Side-chain swaps in a nanobody against a Sulfurospirillum DUF493 protein

The target is a DUF493 domain-containing protein from an unclassified Sulfurospirillum, possibly just one domain of it.

Target sequence: MAISQELKLDYPCRWQYKAIVESGVDVHSLVVAILDEREFSLRPSKNSAQGKYESHTITVLVHSDDDRKTIFETLKKEEKIKFVL

Starting nanobody, numbered sequentially along the chain: QVQLQESGGGLVQAGGSLRLSCVASGRTISDDAMVWFRQAPGKERKFVAAIQDEKTLYAESVKGRFTISRDNAKNTVHLQMNSLKPEDTAVYYCHSVNHYVASEYWGKGTQVTVSS

The predicted pose of the binder on its target:
Amino acid sequence: MAISQELKLDYPCRWQYKAIVESGVDVHSLVVAILDEREFSLRPSKNSAQGKYESHTITVLVHSDDDRKTIFETLKKEEKIKFVL
Amino acid sequence: QVQLQESGGGLVQAGGSLRLSCVASGRTISDDAMVWFRQAPGKERKFVAAIQDEKTLYAESVKGRFTISRDNAKNTVHLQMNSLKPEDTAVYYCHSVNHYVASEYWGKGTQVTVSS
């Protein structure tokens, strides 16, 4: 019988999403619009090998499994975010 | 318990081809974002290619030469590397991420060496 594969996290916790965008995209403004009043930190990656793309690490305090998944889905829906890792 | 195992690396002459495989055990990776990274000696780990669902993304240095693909029946991700150059010499790492189940795993890497 299959069992749940989901890892159990102790909430609240800091969770990271890596957003890959085309160079020149104002990621900070996108993330502010998505996260609204939520505190986050944003750090550009040192990944210059992509040239056309930039990677940005978004660290945010998440409060539950649903919160973590909702943030992921919202980031993934953003047209200017090509991949969320 | 969860493991990603890379294979298919080796020594190849410039212009040649290699096919890397990353086989997962302990979980099904069909819904994961799967990524290949590479790390040359003394350098930072760099993005190579990613696949999530049917969407792919490639580093500019490999676009048109490398192809990432997924075989869900074998719980495997591949990296087909064509027209290899000495600059492609690196340890290649497989990485899986799934935010729905809070999973993140790295393989141990496979060495690719391209001789001139």

All structures and binding effects here are predictions, not measurements.

The first round tried Y100K+A102V in CDR3. The binder's Tyr100 had contacted target Arg68, Lys69, Phe72 and Glu73, while Ala102 sat against target Leu9 and Trp15. Computed binding went down. Lys100 only grazed the target, Val102 lost Leu9, and neighboring Val101 lost its backbone hydrogen bond to target Leu7. Either swap could have unsettled the loop.

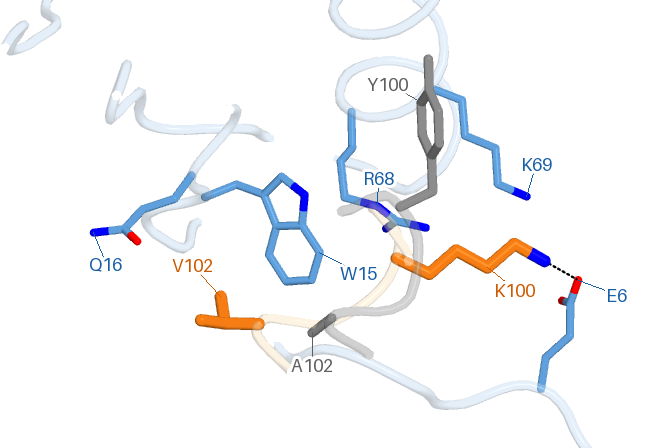
Y100K+A102V near target Glu6, Trp15, Arg68 and Lys69, with old side chains gray, new ones orange and target residues blue. Only one of the repeated predictions is pictured each time, with dashes for its possible hydrogen bonds; the discussion ignores those that don't recur across predictions.

Next came Y58F in CDR2, where the binder's Tyr58 just brushed target Tyr53. Computed binding stayed about level, and the start remained the running best. Phe58 had no lasting contact, suggesting the hydroxyl mattered little.

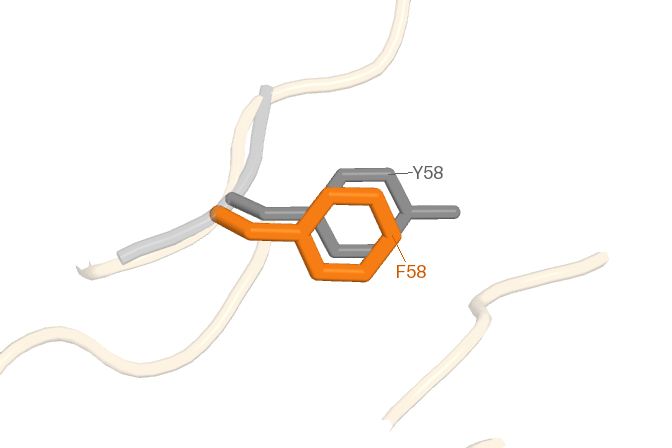
Y58F, with no target residue near enough to draw.

Round three paired K55R+A102G. Lys55, in CDR2, had hydrogen-bonded to the backbone of target Lys82 and leaned on Phe83; Ala102 touched target Leu9 and Trp15. The pair lowered computed binding. No reliable pose emerged, so contacts could not explain the drop.

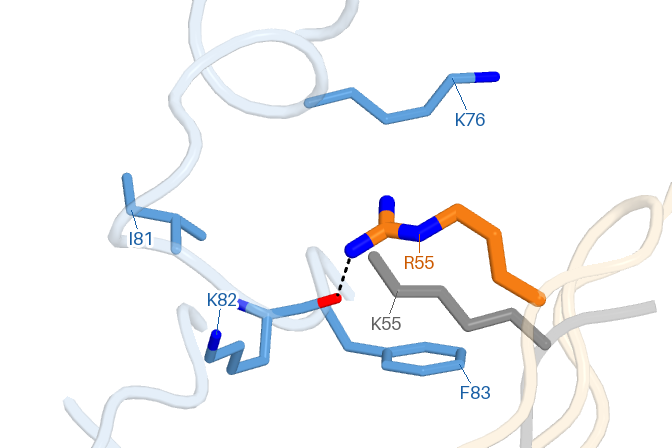
K55R beside target Lys76, Ile81, Lys82 and Phe83.

V101R replaced a CDR3 valine that rested on target Glu6 and hydrogen-bonded to Leu7 backbone to backbone. Computed binding went up, making this the running best. Arg101 only skimmed target Glu6, Leu7 and Arg68, which hardly explained the gain. The binder also gained a hydrogen bond from Gln52 to target Val84 and a salt bridge from Asp53 to target Lys76, but both had appeared in the first two rounds without any improvement.

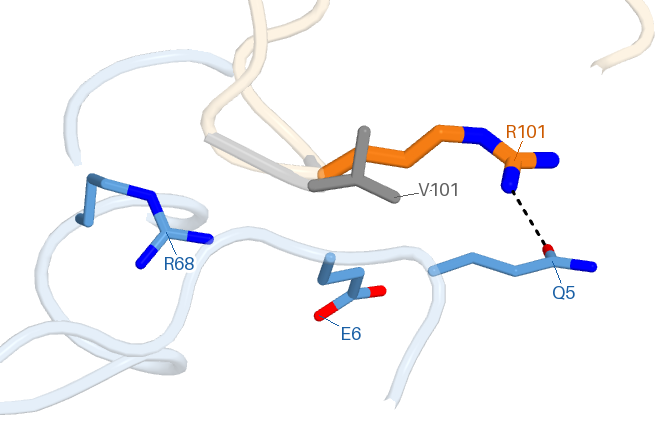
V101R near target Gln5, Glu6 and Arg68.

With V101R carried forward, Q52F changed the CDR2 glutamine that touched target Phe83 and bonded to the Val84 backbone. Down went computed binding. Phe52 lay against target Phe72, Lys76 and Phe83, but the hydrogen bond and the neighboring Asp53 salt bridge vanished. The added greasy contact apparently did not repay those polar losses.

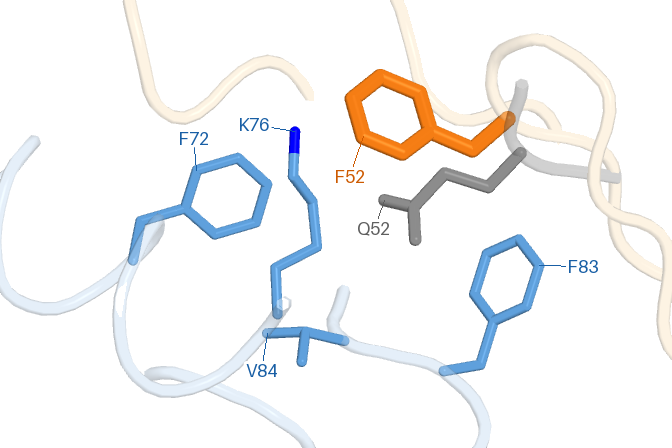
Q52F among target Phe72, Lys76, Phe83 and Val84.

Round six was A102Y, at the alanine tucked against target Leu9 and Trp15. Computed binding fell steeply. The complex had no dependable pose, though a ring may simply have been too big for a site that fitted a methyl group.

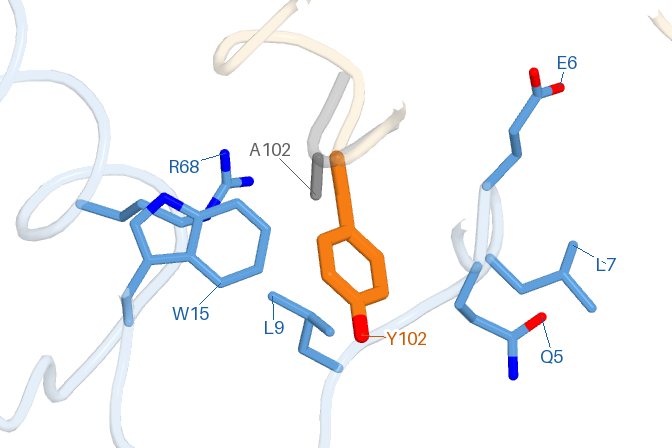
A102Y with target Leu7, Leu9, Trp15 and Arg68.

R101T then replaced the arginine that lightly touched target Glu6, Leu7 and Arg68. Computed binding hardly moved, and the running best kept Arg101. Threonine recovered valine's contact with Glu6 and its backbone bond to Leu7. A positive charge therefore seemed optional here.

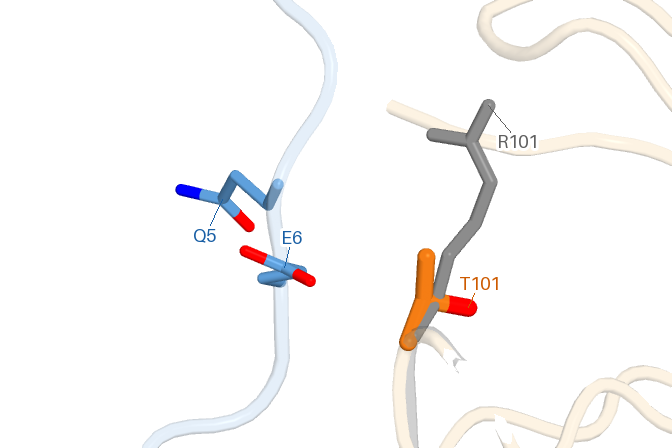
R101T next to target Gln5 and Glu6.

A102M put a long, flexible side chain where alanine met target Leu9 and Trp15. The result was a large drop in computed binding. Met102 touched Leu7 and Trp15 but lost Leu9, and farther away the binder's Val35, Lys55 and Leu57 came off target Leu85, Phe83 and Ile20, respectively. The extra bulk probably disturbed how the whole binder sat.

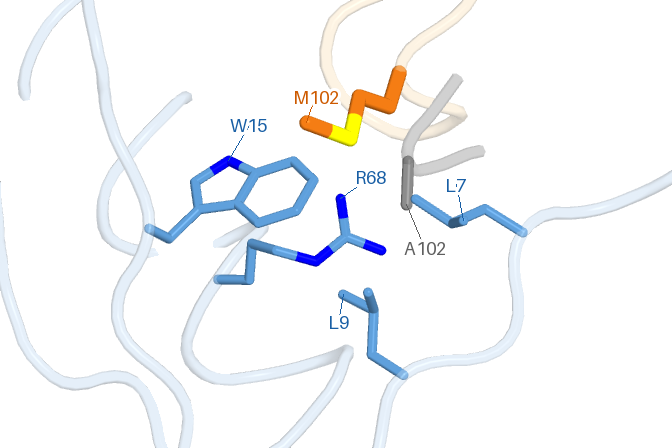
A102M with target Leu7, Leu9, Trp15 and Arg68.

Round nine combined V97I+E104Q in CDR3. Val97 had touched target Leu85, and Glu104 had no stable partner. Computed binding rose, and both swaps joined the running best. Ile97 still met Leu85, and Gln104 still had no persistent contact. A snugger hydrophobic fit or the removal of a negative charge might have helped, but neither swap was tested alone.

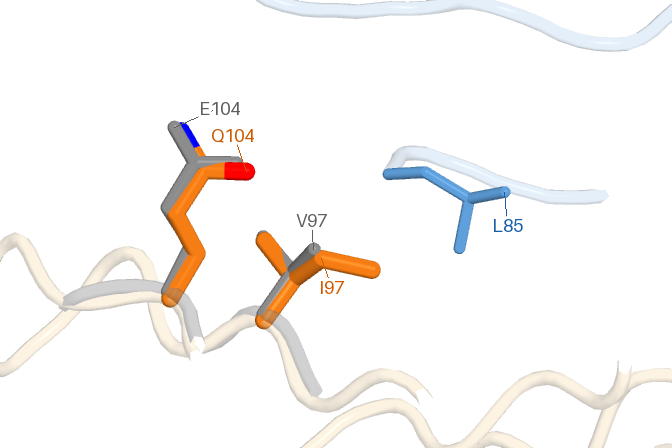
V97I+E104Q, with target Leu85.

H99D altered a well-connected CDR3 residue. His99 had nestled among target Trp15, Tyr17, Phe72 and Leu85, hydrogen-bonding to Trp15, Arg68 and the Leu85 backbone. Computed binding went down sharply. Asp99 kept Trp15, Arg68 and Phe72 but lost Tyr17 and Leu85, and the pose shifted. A small, charged carboxylate was likely a poor substitute for a ring in this aromatic pocket.

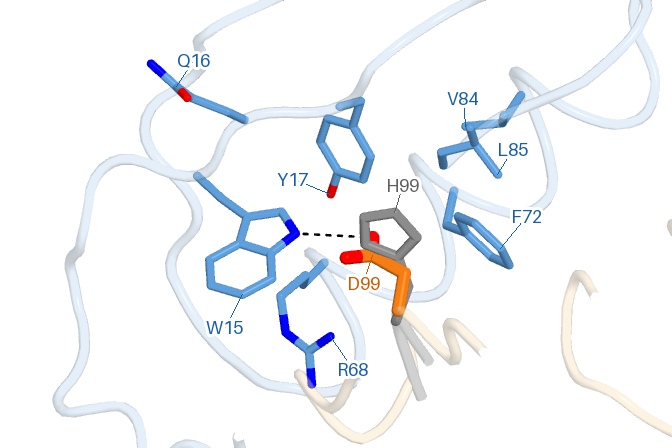
H99D amid target Trp15, Tyr17, Arg68, Phe72 and Leu85.

K55M+R101K followed. Lys55 had engaged target Phe83 and the Lys82 backbone, and in the running best Arg101 now formed a salt bridge with target Glu6. This sent computed binding down. Met55 kept Phe83 but had no amine for the hydrogen bond, while Lys101 traded the salt bridge for a backbone bond to target Leu7. Since threonine had been tolerated at 101, the loss at 55 was the likelier cause, though it was not isolated.

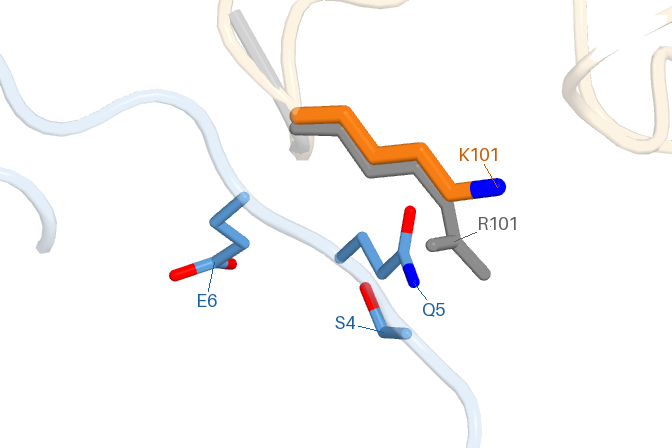
R101K near target Ser4, Gln5 and Glu6.

Round twelve tried L57R+R101D. Leu57, in CDR2, had sat on target Ile20, Tyr53 and Phe83, and Arg101 paired with target Glu6. Computed binding plunged. There was no trustworthy pose to inspect. Placing a charge on a hydrophobic patch and placing an acid beside Glu6 were both plausible penalties.

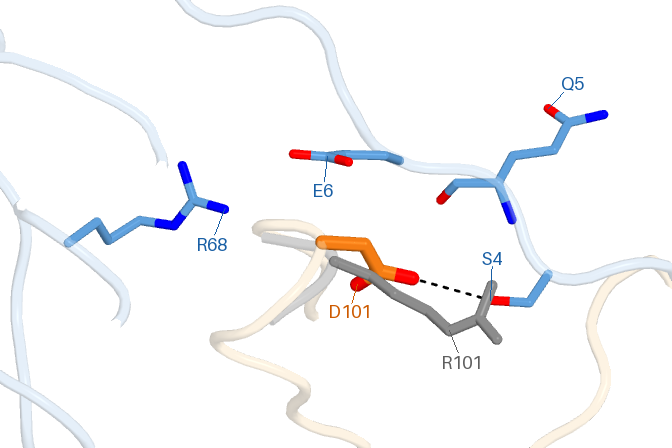
R101D near target Ser4, Gln5, Glu6 and Arg68.

A102I introduced a branched side chain at the alanine facing target Leu9 and Trp15. It took computed binding far down. Ile102 kept both partners and added target Leu7 and Arg68, so the contacts alone looked like an improvement. Taken with tyrosine and methionine, the result suggested crowding: touching more residues need not mean fitting better.

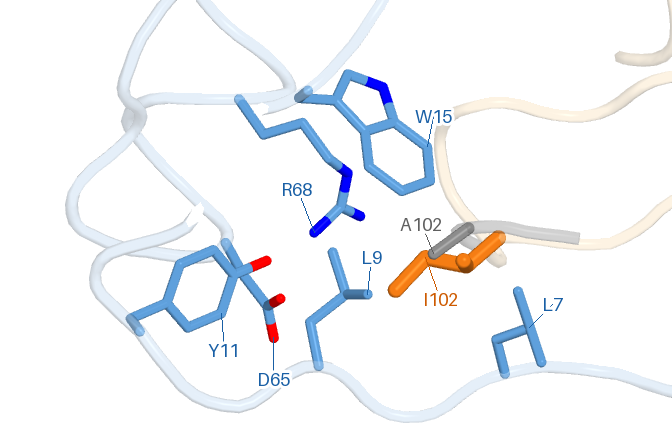
A102I surrounded by target Leu7, Leu9, Tyr11, Trp15, Asp65 and Arg68.

In R27W+H99Y, the CDR1 residue Arg27 had only grazed target Glu6, whereas His99 filled the pocket of target Trp15, Tyr17, Phe72 and Leu85. Computed binding dropped heavily. Trp27 merely brushed target Ala2 and Ile3. Tyr99 kept the pocket contacts and added Val84 but lost the hydrogen bond to Trp15, and the binder's Val35 left Leu85. Histidine's size and ring nitrogens may both have mattered, although R27W could have contributed.

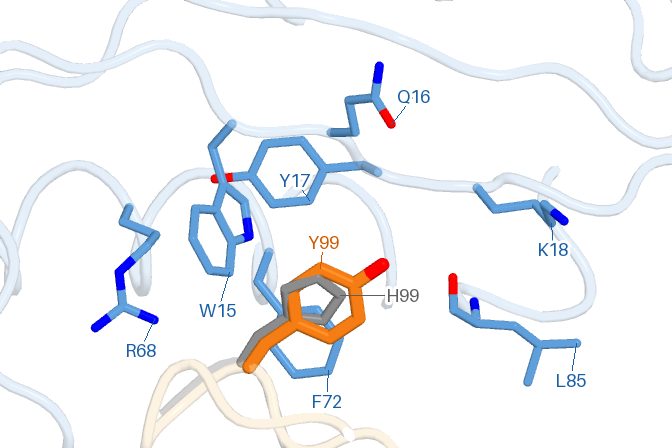
H99Y amid target Trp15, Tyr17, Arg68, Phe72 and Leu85.

L57Y exchanged the leucine on target Ile20, Tyr53 and Phe83 for an aromatic ring. Computed binding ended up much lower. Tyr57 kept Tyr53 and Phe83 and gained a hydrogen bond to the target's Lys82 backbone, but gave up Ile20. Leucine's compact, nonpolar shape seemed to be worth more than the new bond.

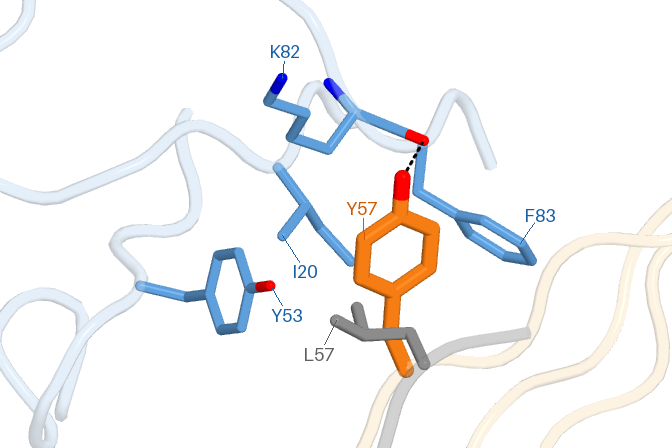
L57Y against target Ile20, Tyr53, Lys82 and Phe83.

Y100R replaced the tyrosine that lay along target Lys69, Phe72 and Glu73, bonding to Glu73 and, through its backbone, to Arg68. Computed binding went up, giving a new running best. Arg100 kept Arg68 and Phe72 and formed a salt bridge with Glu73, despite the like charge of target Lys76 nearby. Binder residues 103 to 105 also settled against target Ser4, Gln5 and Glu6. Arginine's flat, charged tip probably suited both the ring and the acid. Lysine had made no such bridge, but it was only tried alongside A102V.

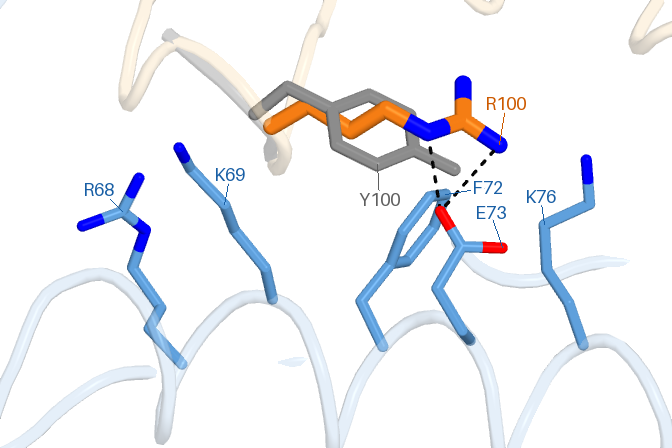
Y100R beside target Arg68, Lys69, Phe72, Glu73 and Lys76.

That design, V97I+Y100R+V101R+E104Q, was the best overall, with computed binding far above the start and a confidently predicted interface.

Final nanobody: QVQLQESGGGLVQAGGSLRLSCVASGRTISDDAMVWFRQAPGKERKFVAAIQDEKTLYAESVKGRFTISRDNAKNTVHLQMNSLKPEDTAVYYCHSINHRRASQYWGKGTQVTVSS

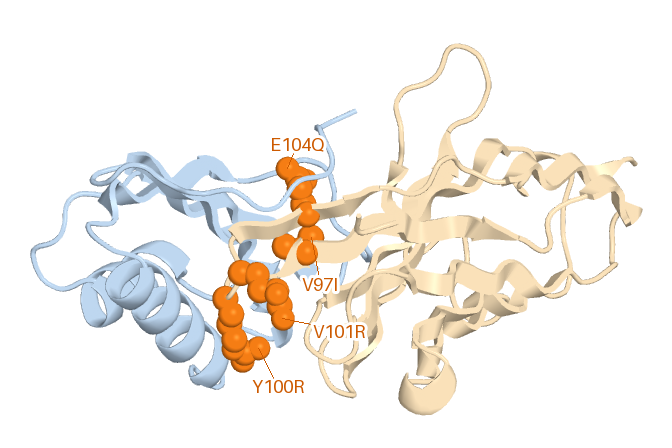
The final complex, with the target pale blue, the binder pale orange and the changed side chains as orange spheres.

The predictions favor a binder that covers this target's hydrophobic patches with closely sized side chains. In CDR3, that means histidine at 99 among target Trp15, Tyr17, Phe72 and Leu85, alanine at 102 against Leu9 and Trp15, and an aliphatic residue at 97 on Leu85. In CDR2, it means leucine at 57 on target Ile20, Tyr53 and Phe83, with Gln52 and probably Lys55 donating hydrogen bonds to the backbone near the target's C-terminus.

Around that core, the models favor arginine at 100 facing target Glu73, arginine or threonine at 101 near Glu6, and room for binder residues 102 to 106 to run along the target's N-terminal segment. They disfavor bulk at 102, aspartate at 99, tyrosine at 57 and phenylalanine at 52, even when the replacement makes new contacts.